# Reshaping a nanobody against a bacterial muconolactone isomerase domain

The target is a bacterial muconolactone isomerase domain-containing protein: MPKTNGILTILSRKPSVNAEQIMKVMPAEIRATVKLYLEGKIQQWFMQADGGGVIFILNCKEVEEARGIIEGLPFSTESLVDEQYIPIGPLLPLGILLDDKKPE

The starting binder is a nanobody, numbered sequentially along its chain: QVQLQESGGGLVQAGGSLRLSCAASGNIVIIILMGWYRQAPGKERELVASIFDDGETNYADSVKGRFTISRDNAKNTVYLQMNSLKPEDTAVYYCAAIVIPEDLEEYQLWAFEFYWGQGTQVTVSS

In silico complex, binder last:
Amino acid sequence: MPKTNGILTILSRKPSVNAEQIMKVMPAEIRATVKLYLEGKIQQWFMQADGGGVIFILNCKEVEEARGIIEGLPFSTESLVDEQYIPIGPLLPLGILLDDKKPE
Amino acid sequence: QVQLQESGGGLVQAGGSLRLSCAASGNIVIIILMGWYRQAPGKERELVASIFDDGETNYADSVKGRFTISRDNAKNTVYLQMNSLKPEDTAVYYCAAIVIPEDLEEYQLWAFEFYWGQGTQVTVSS
Repeated sequence: MPKTNGILTILSRKPSVNAEQIMKVMPAEIRATVKLYLEGKIQQWFMQADGGGVIFILNCKEVEEARGIIEGLPFSTESLVDEQYIPIGPLLPLGILLDDKKPE
Repeated sequence: QVQLQESGGGLVQAGGSLRLSCAASGNIVIIILMGWYRQAPGKERELVASIFDDGETNYADSVKGRFTISRDNAKNTVYLQMNSLKPEDTAVYYCAAIVIPEDLEEYQLWAFEFYWGQGTQVTVSS
């Protein structure tokens, strides 16, 4: 049974949403996400390189917990983004490399 | 480009006080969060205190009641008043800020930047 280390969460700007709508809400969104980071709920976050959204790694084991957190954020409450939730865990094949002298 | 400039560190006797300052300059629309982290030799860097643009503050338990963070938005400056200093407070203190920069491109959905200062030494002798 794979171990879940977190929930990778992808927030993507909806196609109908323009930059002005995003920028109006962005200070509140950043404030809220920084507070989550300081509370230990966000492990890492990244901006999508094309500017289409943001990616979080949340310190949750269940998608429902991650959804509860994200749906409370300003971008979600303003319906500006689509959300994807992907449980993530360690790269299991690399665990073999931690055992010295194991044959192929 | 944003720069953070710390000042106010030094040597002080236990029970004494110091006031740290950190001024931010550069292409800034708003500074969402300013704060202080510290790192003692052989220890991990830890949050000391932070203050949001809405005035909300956060303090490490070890400094509550002794340290006070404040900010002057007109000067883009944060202050840390450190009272009742203990030898355990000896560390390099780093200013940190989360900034929304000027002149965002339309495709830059979450355009904010995180900055550290170079650090200022605080030494509390017994």

The site spans a helical stretch and neighbouring strands. On the helices, the target offers nonpolar I22, M26, P27, I30, V34 and L38 alongside charged R31, K35 and E39. Its strands contribute R13, W45 and V54, near the loop residues G51 and G52. The binder's CDR1 and CDR2 face the helical side, while CDR3 reaches across to the strands.

Every structure and binding effect described here is computed rather than measured. Each mutant is compared with the parent, the best design up to that point.

## 1. L109I

The binder's L109, in CDR3, rests against target R13 and I22. Does L109I favour or disfavour binding?

It is predicted to favour binding, and the mutant becomes the parent. I109 keeps I22 and trades R13 for target G52 and G53. Branching closer to the backbone may fit better against these glycines, which leave the target's main chain exposed.

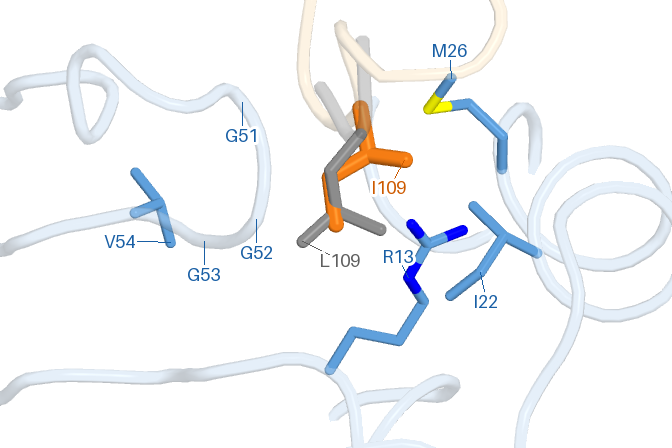
L109I beside target R13, I22, G52 and G53, with the old side chain gray, the new one orange and target residues blue. Only one of the repeated predictions is pictured each time, with dashes for its possible hydrogen bonds; the text counts only contacts that most of the models share.

## 2. L33G, D53H and I109M

In CDR1, L33 grazes target V34 and L38. In CDR2, D53 forms a salt bridge with target R31, while I109 sits against I22, G52 and G53. Were the binder to carry L33G, D53H and I109M, how would it fare?

Likely worse than the parent. No reliable pose emerges, so the new contacts are unknown. Removing the charge that pairs with R31 is one plausible cause among these changes.

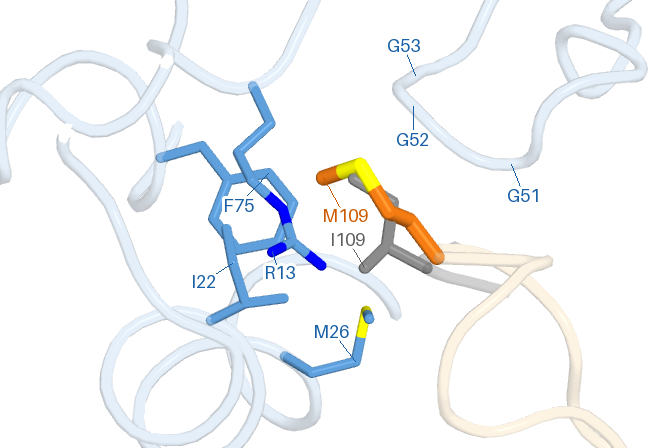
I109M with target R13, I22, G52 and G53.

## 3. L33F and W110N

L33 only brushes the target, whereas CDR3's W110 lies against target L11, G53, V54, F75 and V81 and hydrogen-bonds to E29. How do L33F and W110N affect the bound state?

It is predicted to be stabilised, and both mutations carry forward. F33 just reaches L38, N110 retains only V54, and the binder's D54 pairs with R31. The contacts do not readily explain the gain. Tryptophan may be too bulky here, but neither mutation is tested alone.

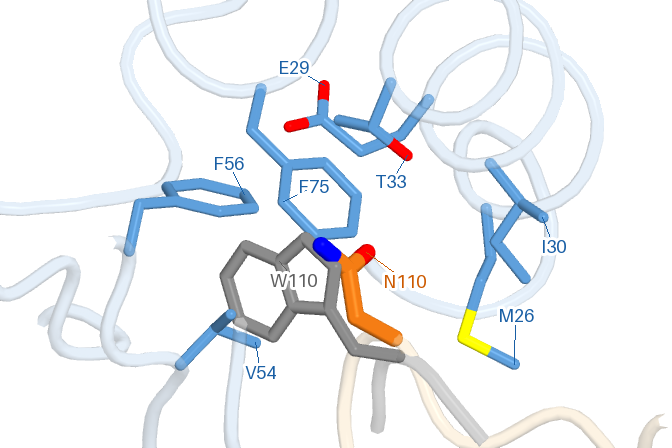
W110N among target E29, I30, V54 and F75.

## 4. I109L, N110G and F112G

I109 now nestles against target I22, G52, G53, V54 and F75, with a backbone hydrogen bond to G51. N110 touches V54, and nearby F112 meets target I30 and W45. True or false: I109L, N110G and F112G together would favour binding?

False; they are predicted to disfavour it. L109 and G110 merely skim W45, and G112 skims Y37. Two glycines remove packing surface and add flexibility, which probably helps dislodge CDR3.

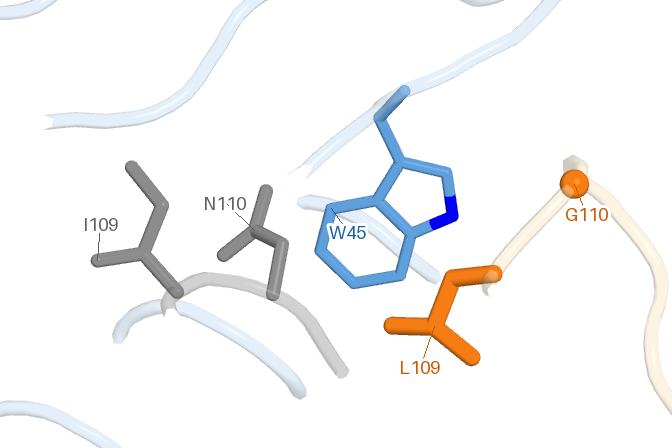
I109L and N110G near target W45, with the old binder laid onto the new pose.

## 5. N58R

The binder's N58, in CDR2, has no lasting contact with the target. Should N58R be avoided?

Not necessarily; it is predicted to be neutral, and the parent stays. R58 lies along target K35 and forms a salt bridge with E39. The cost of ordering a long side chain beside a positive lysine may cancel that attraction.

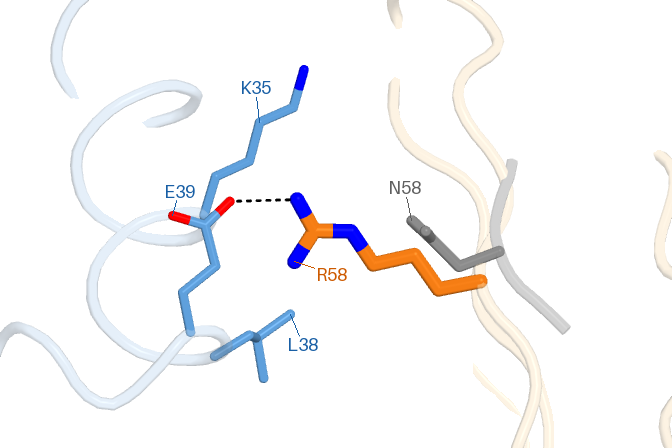
N58R with target K35, L38 and E39.

## 6. E56D and E106P

CDR2's E56 forms a salt bridge with target K35, and CDR3's E106 grazes A19. Is the mutant with E56D and E106P predicted to strengthen or weaken binding?

Neither; predicted binding stays about the same, and the mutations are not kept. The shorter D56 still pairs with K35, and P106 still grazes A19. Preserving the charge at 56 may matter more than preserving its length.

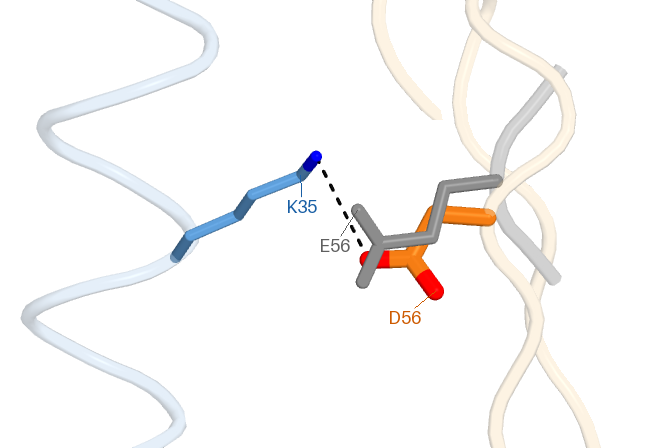
E56D beside target K35.

## 7. F52Q and E56Q

The binder's F52, in CDR2, lies across target R31, V34, K35 and L38, while E56 pairs with K35. Do F52Q and E56Q favour or disfavour binding?

They strongly disfavour it in the prediction, and the binder finds no dependable pose. Glutamine supplies neither a broad nonpolar ring nor a negative charge, so CDR2 probably loses both kinds of hold on this helix.

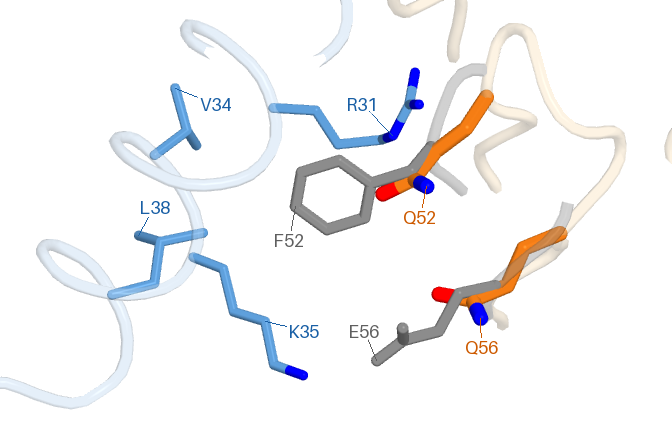
F52Q and E56Q with target R31, V34, K35 and L38.

## 8. V29L, N58R and Y107G

Neither CDR1's V29 nor N58 touches the target consistently, and CDR3's Y107 brushes target R13 and G51. With V29L, N58R and Y107G, how would the binder fare?

Likely better than the parent, so all three carry forward. L29 grazes target M23, R58 again reaches K35 and E39, and the backbone of G107 hydrogen-bonds to R13. The binder's I109 also settles against R13, and F33 against L38.

Glycine may let CDR3 approach more closely. Since N58R alone is neutral, the predicted gain probably needs at least one of the other mutations.

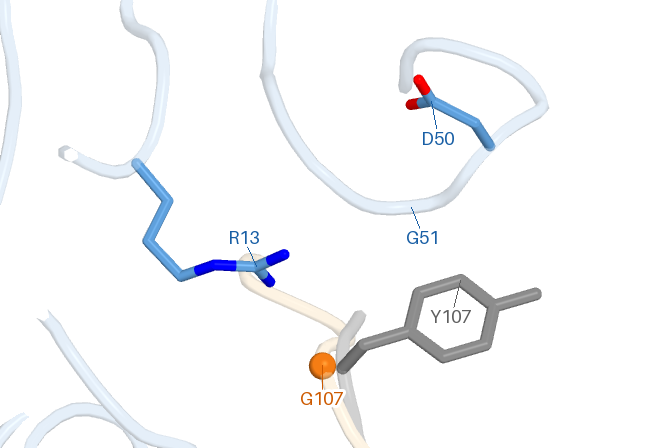
Y107G near target R13, D50 and G51.

## 9. E56W and R58E

The binder's E56 and R58 pair with target K35 and E39, respectively. What do E56W and R58E do to the bound state?

It is predicted to be greatly destabilised. W56 leans on K35 without a salt bridge, and E58 makes no stable contact. Tryptophan cannot balance the lysine's charge, and a glutamate at 58 may be repelled by E39.

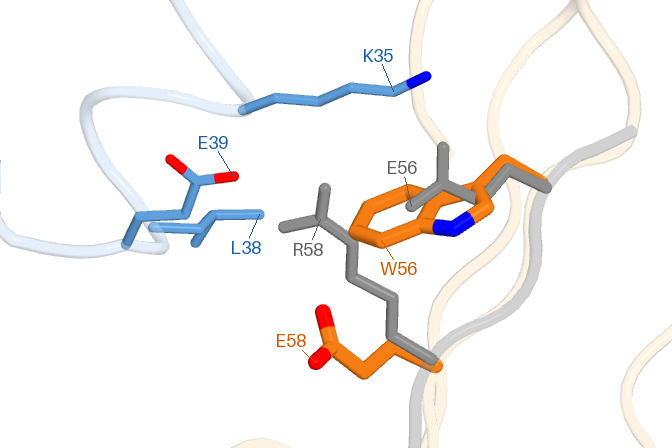
E56W and R58E with target K35, L38 and E39.

## 10. I32G, I98T and I100L

CDR1's I32 covers target P27, I30 and R31. From CDR3, I98 meets target V34, and I100 meets P27 and I30. True or false: I32G, I98T and I100L would favour binding?

False; predicted binding falls sharply. G32 and T98 make only glancing contacts, and L100 shifts to target M26. The isoleucines probably cover the helix's nonpolar face as a group, and their individual shares cannot be separated.

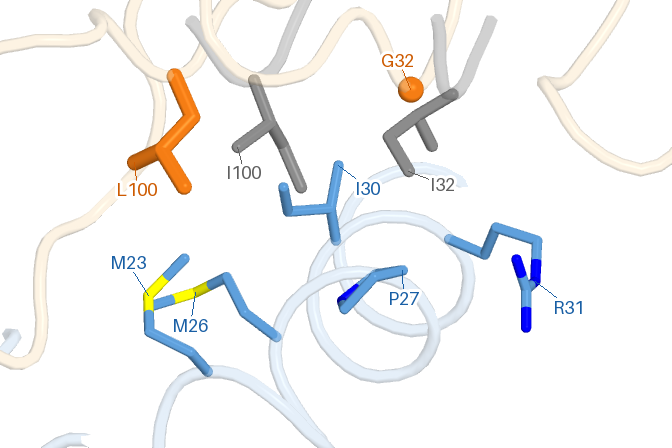
I32G and I100L near target M26, P27, I30 and R31.

## 11. F52I and G107E

F52 spans target R31, V34, K35 and L38, and G107 bonds to R13 through its backbone. Should F52I with G107E be avoided?

Yes, predicted binding drops steeply. E107 keeps the backbone bond, but I52 reaches only R31. The salt bridges from binder D54 to R31 and from R58 to E39 also disappear. Isoleucine seems a poor substitute for the flat ring, although G107E may contribute.

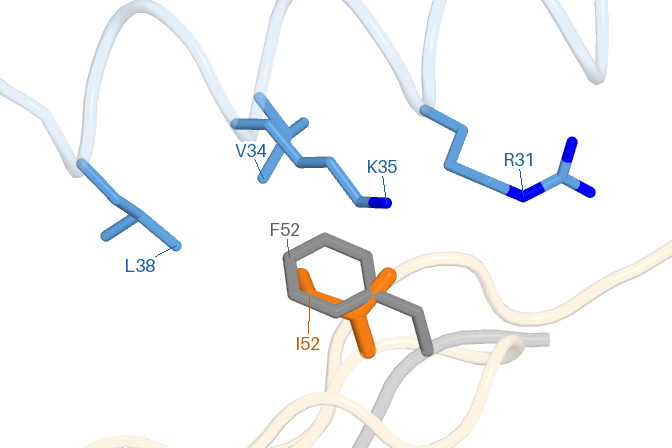
F52I with target R31, V34, K35 and L38.

## 12. E56I and R58I

E56 pairs with target K35, while R58 lies along K35 and pairs with E39. Are E56I and R58I predicted to strengthen or weaken binding?

They are predicted to weaken it greatly. I56 touches K35 and I58 touches target L38, but both salt bridges are gone. Nonpolar contact apparently cannot replace charge pairing at this edge of the site.

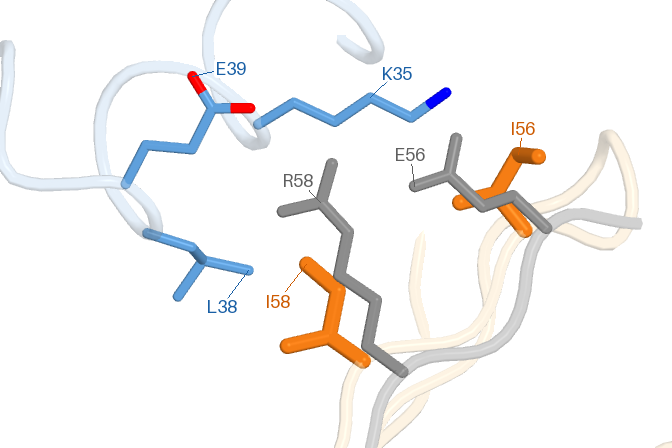
E56I and R58I with target K35, L38 and E39.

## 13. D53Y

The binder's D53 rests against target R31 and forms a salt bridge with it. Does D53Y favour or disfavour binding?

It is predicted to disfavour binding severely, leaving no trustworthy pose. This single mutation shows that position 53 matters in its own right. A small acid probably suits R31 better than a bulky neutral ring, consistent with the earlier mutant containing D53H.

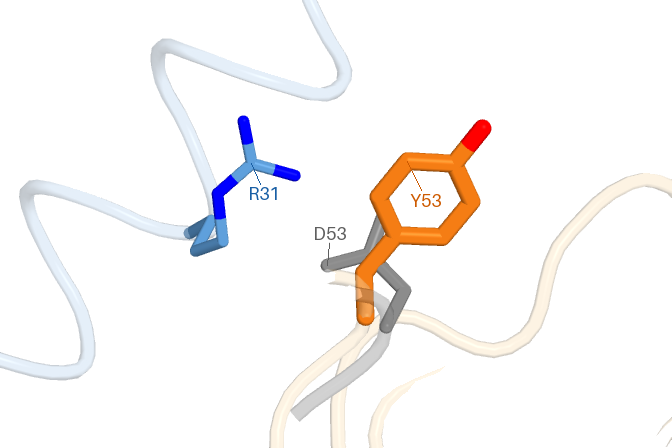
D53Y near target R31, with the mutant laid onto the parent's pose.

## 14. R58Y and Q108E

R58 engages target K35 and E39, and CDR3's Q108 brushes target I22, M26, M47 and G51. How would a binder carrying R58Y and Q108E fare?

Likely worse than the parent. Y58 holds no steady contact, and E108 only skims I22 and G51. An unpaired charge at 108 may be costly. Losing the E39 bridge could contribute, though adding it earlier made little difference.

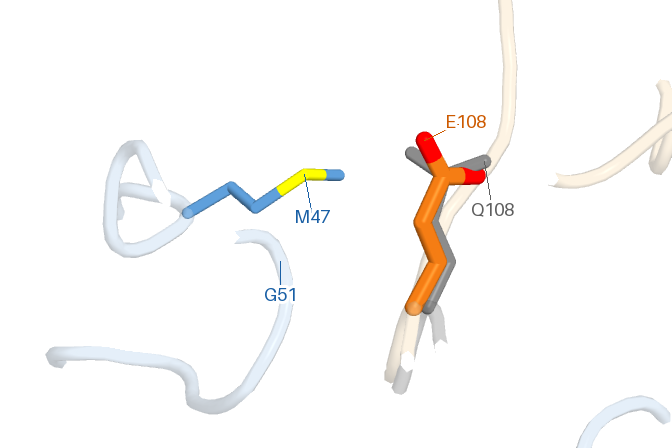
Q108E near target M47 and G51.

## 15. F52Y and F112Y

F52 covers target R31, V34, K35 and L38, and F112 meets target I30 and W45. How do F52Y and F112Y affect the bound state?

It is predicted to be destabilised. Y52 loses L38, while Y112 keeps I30 and exchanges packing for a hydrogen bond with W45. The binder's G107 also loses its bond to R13. Either added hydroxyl may nudge the loops out of position.

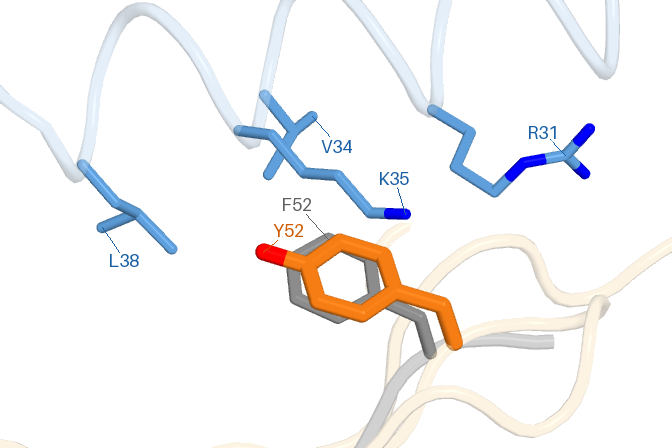
F52Y with target R31, V34, K35 and L38.

## 16. F112E

The ring of the binder's F112 sits against target I30 and W45. True or false: F112E would favour binding?

True, according to the prediction, and this mutant becomes the parent. E112 keeps both neighbours and adds a hydrogen bond to target T33, while the binder's I98 gains contact with W45. Glutamate's carbon chain apparently preserves enough packing while its tip reaches a polar partner that the ring cannot use.

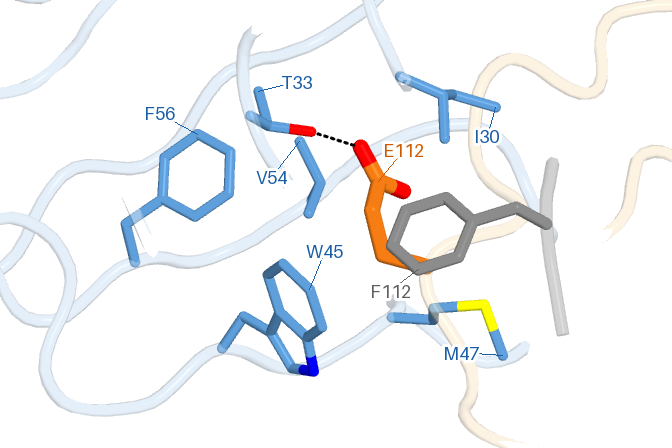
F112E among target I30, T33 and W45, with the old binder laid onto the new pose.

## 17. R58N, Q108Y and E112F

R58 pairs with target E39 while lying close to the like-charged K35. Q108 touches target G51, and E112 meets I30, T33 and W45. Should R58N, Q108Y and E112F together be avoided?

Yes, predicted binding drops. N58 loses contact, Y108 adds target M47, and F112 gives up the T33 bond. The binder's F33 and framework L47 also come away from L38. Undoing the favourable F112E probably accounts for part of the loss.

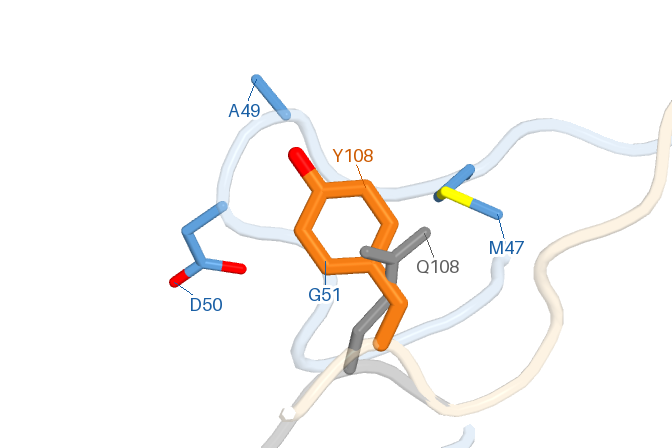
Q108Y near target M47, D50 and G51.

## What does this target want from a binder?

The best design is mutant 16, predicted to bind far better than the start, with a confidently modelled interface. It carries V29L, L33F, N58R, Y107G, L109I, W110N and F112E.

Its sequence is: QVQLQESGGGLVQAGGSLRLSCAASGNILIIIFMGWYRQAPGKERELVASIFDDGETRYADSVKGRFTISRDNAKNTVYLQMNSLKPEDTAVYYCAAIVIPEDLEEGQINAEEFYWGQGTQVTVSS

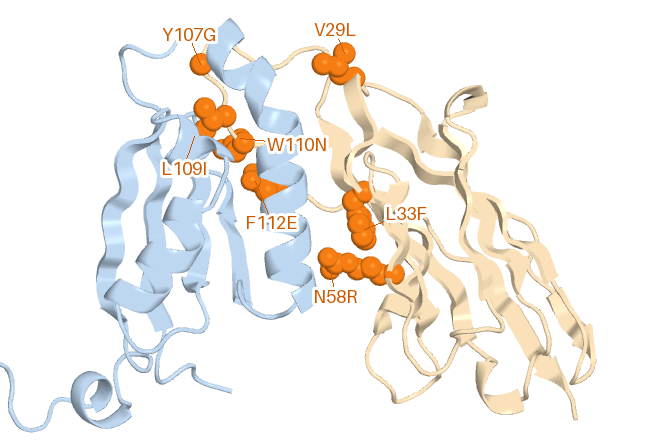
The final complex, with the target pale blue, the binder pale orange and side chains that differ from the start as orange spheres.

Along the helix, the predictions favour nonpolar cover bordered by acids. Binder I32, I98 and I100 cover target P27, I30 and V34, and F52 lies over V34, K35 and L38. Binder D53, D54 and E56 pair with target R31 and K35, and aspartate appears acceptable at 56. R58 reaches E39, though it brings no predicted gain alone.

In CDR3, the predictions favour isoleucine at 109 against the target's glycines and glutamate at 112 beside T33 and W45. G107 and N110 arrive with other mutations, so their support is less direct. In the final model, G107 hydrogen-bonds to target R13, and N110 to the backbone of target Q48 and G53.

The predictions argue against removing the charge at 53 and, from combined mutants, against neutralising 56, replacing F52, or substituting glycine at 32 or at 110 and 112. Throughout, they favour a side chain's fit and pairing over its sheer size.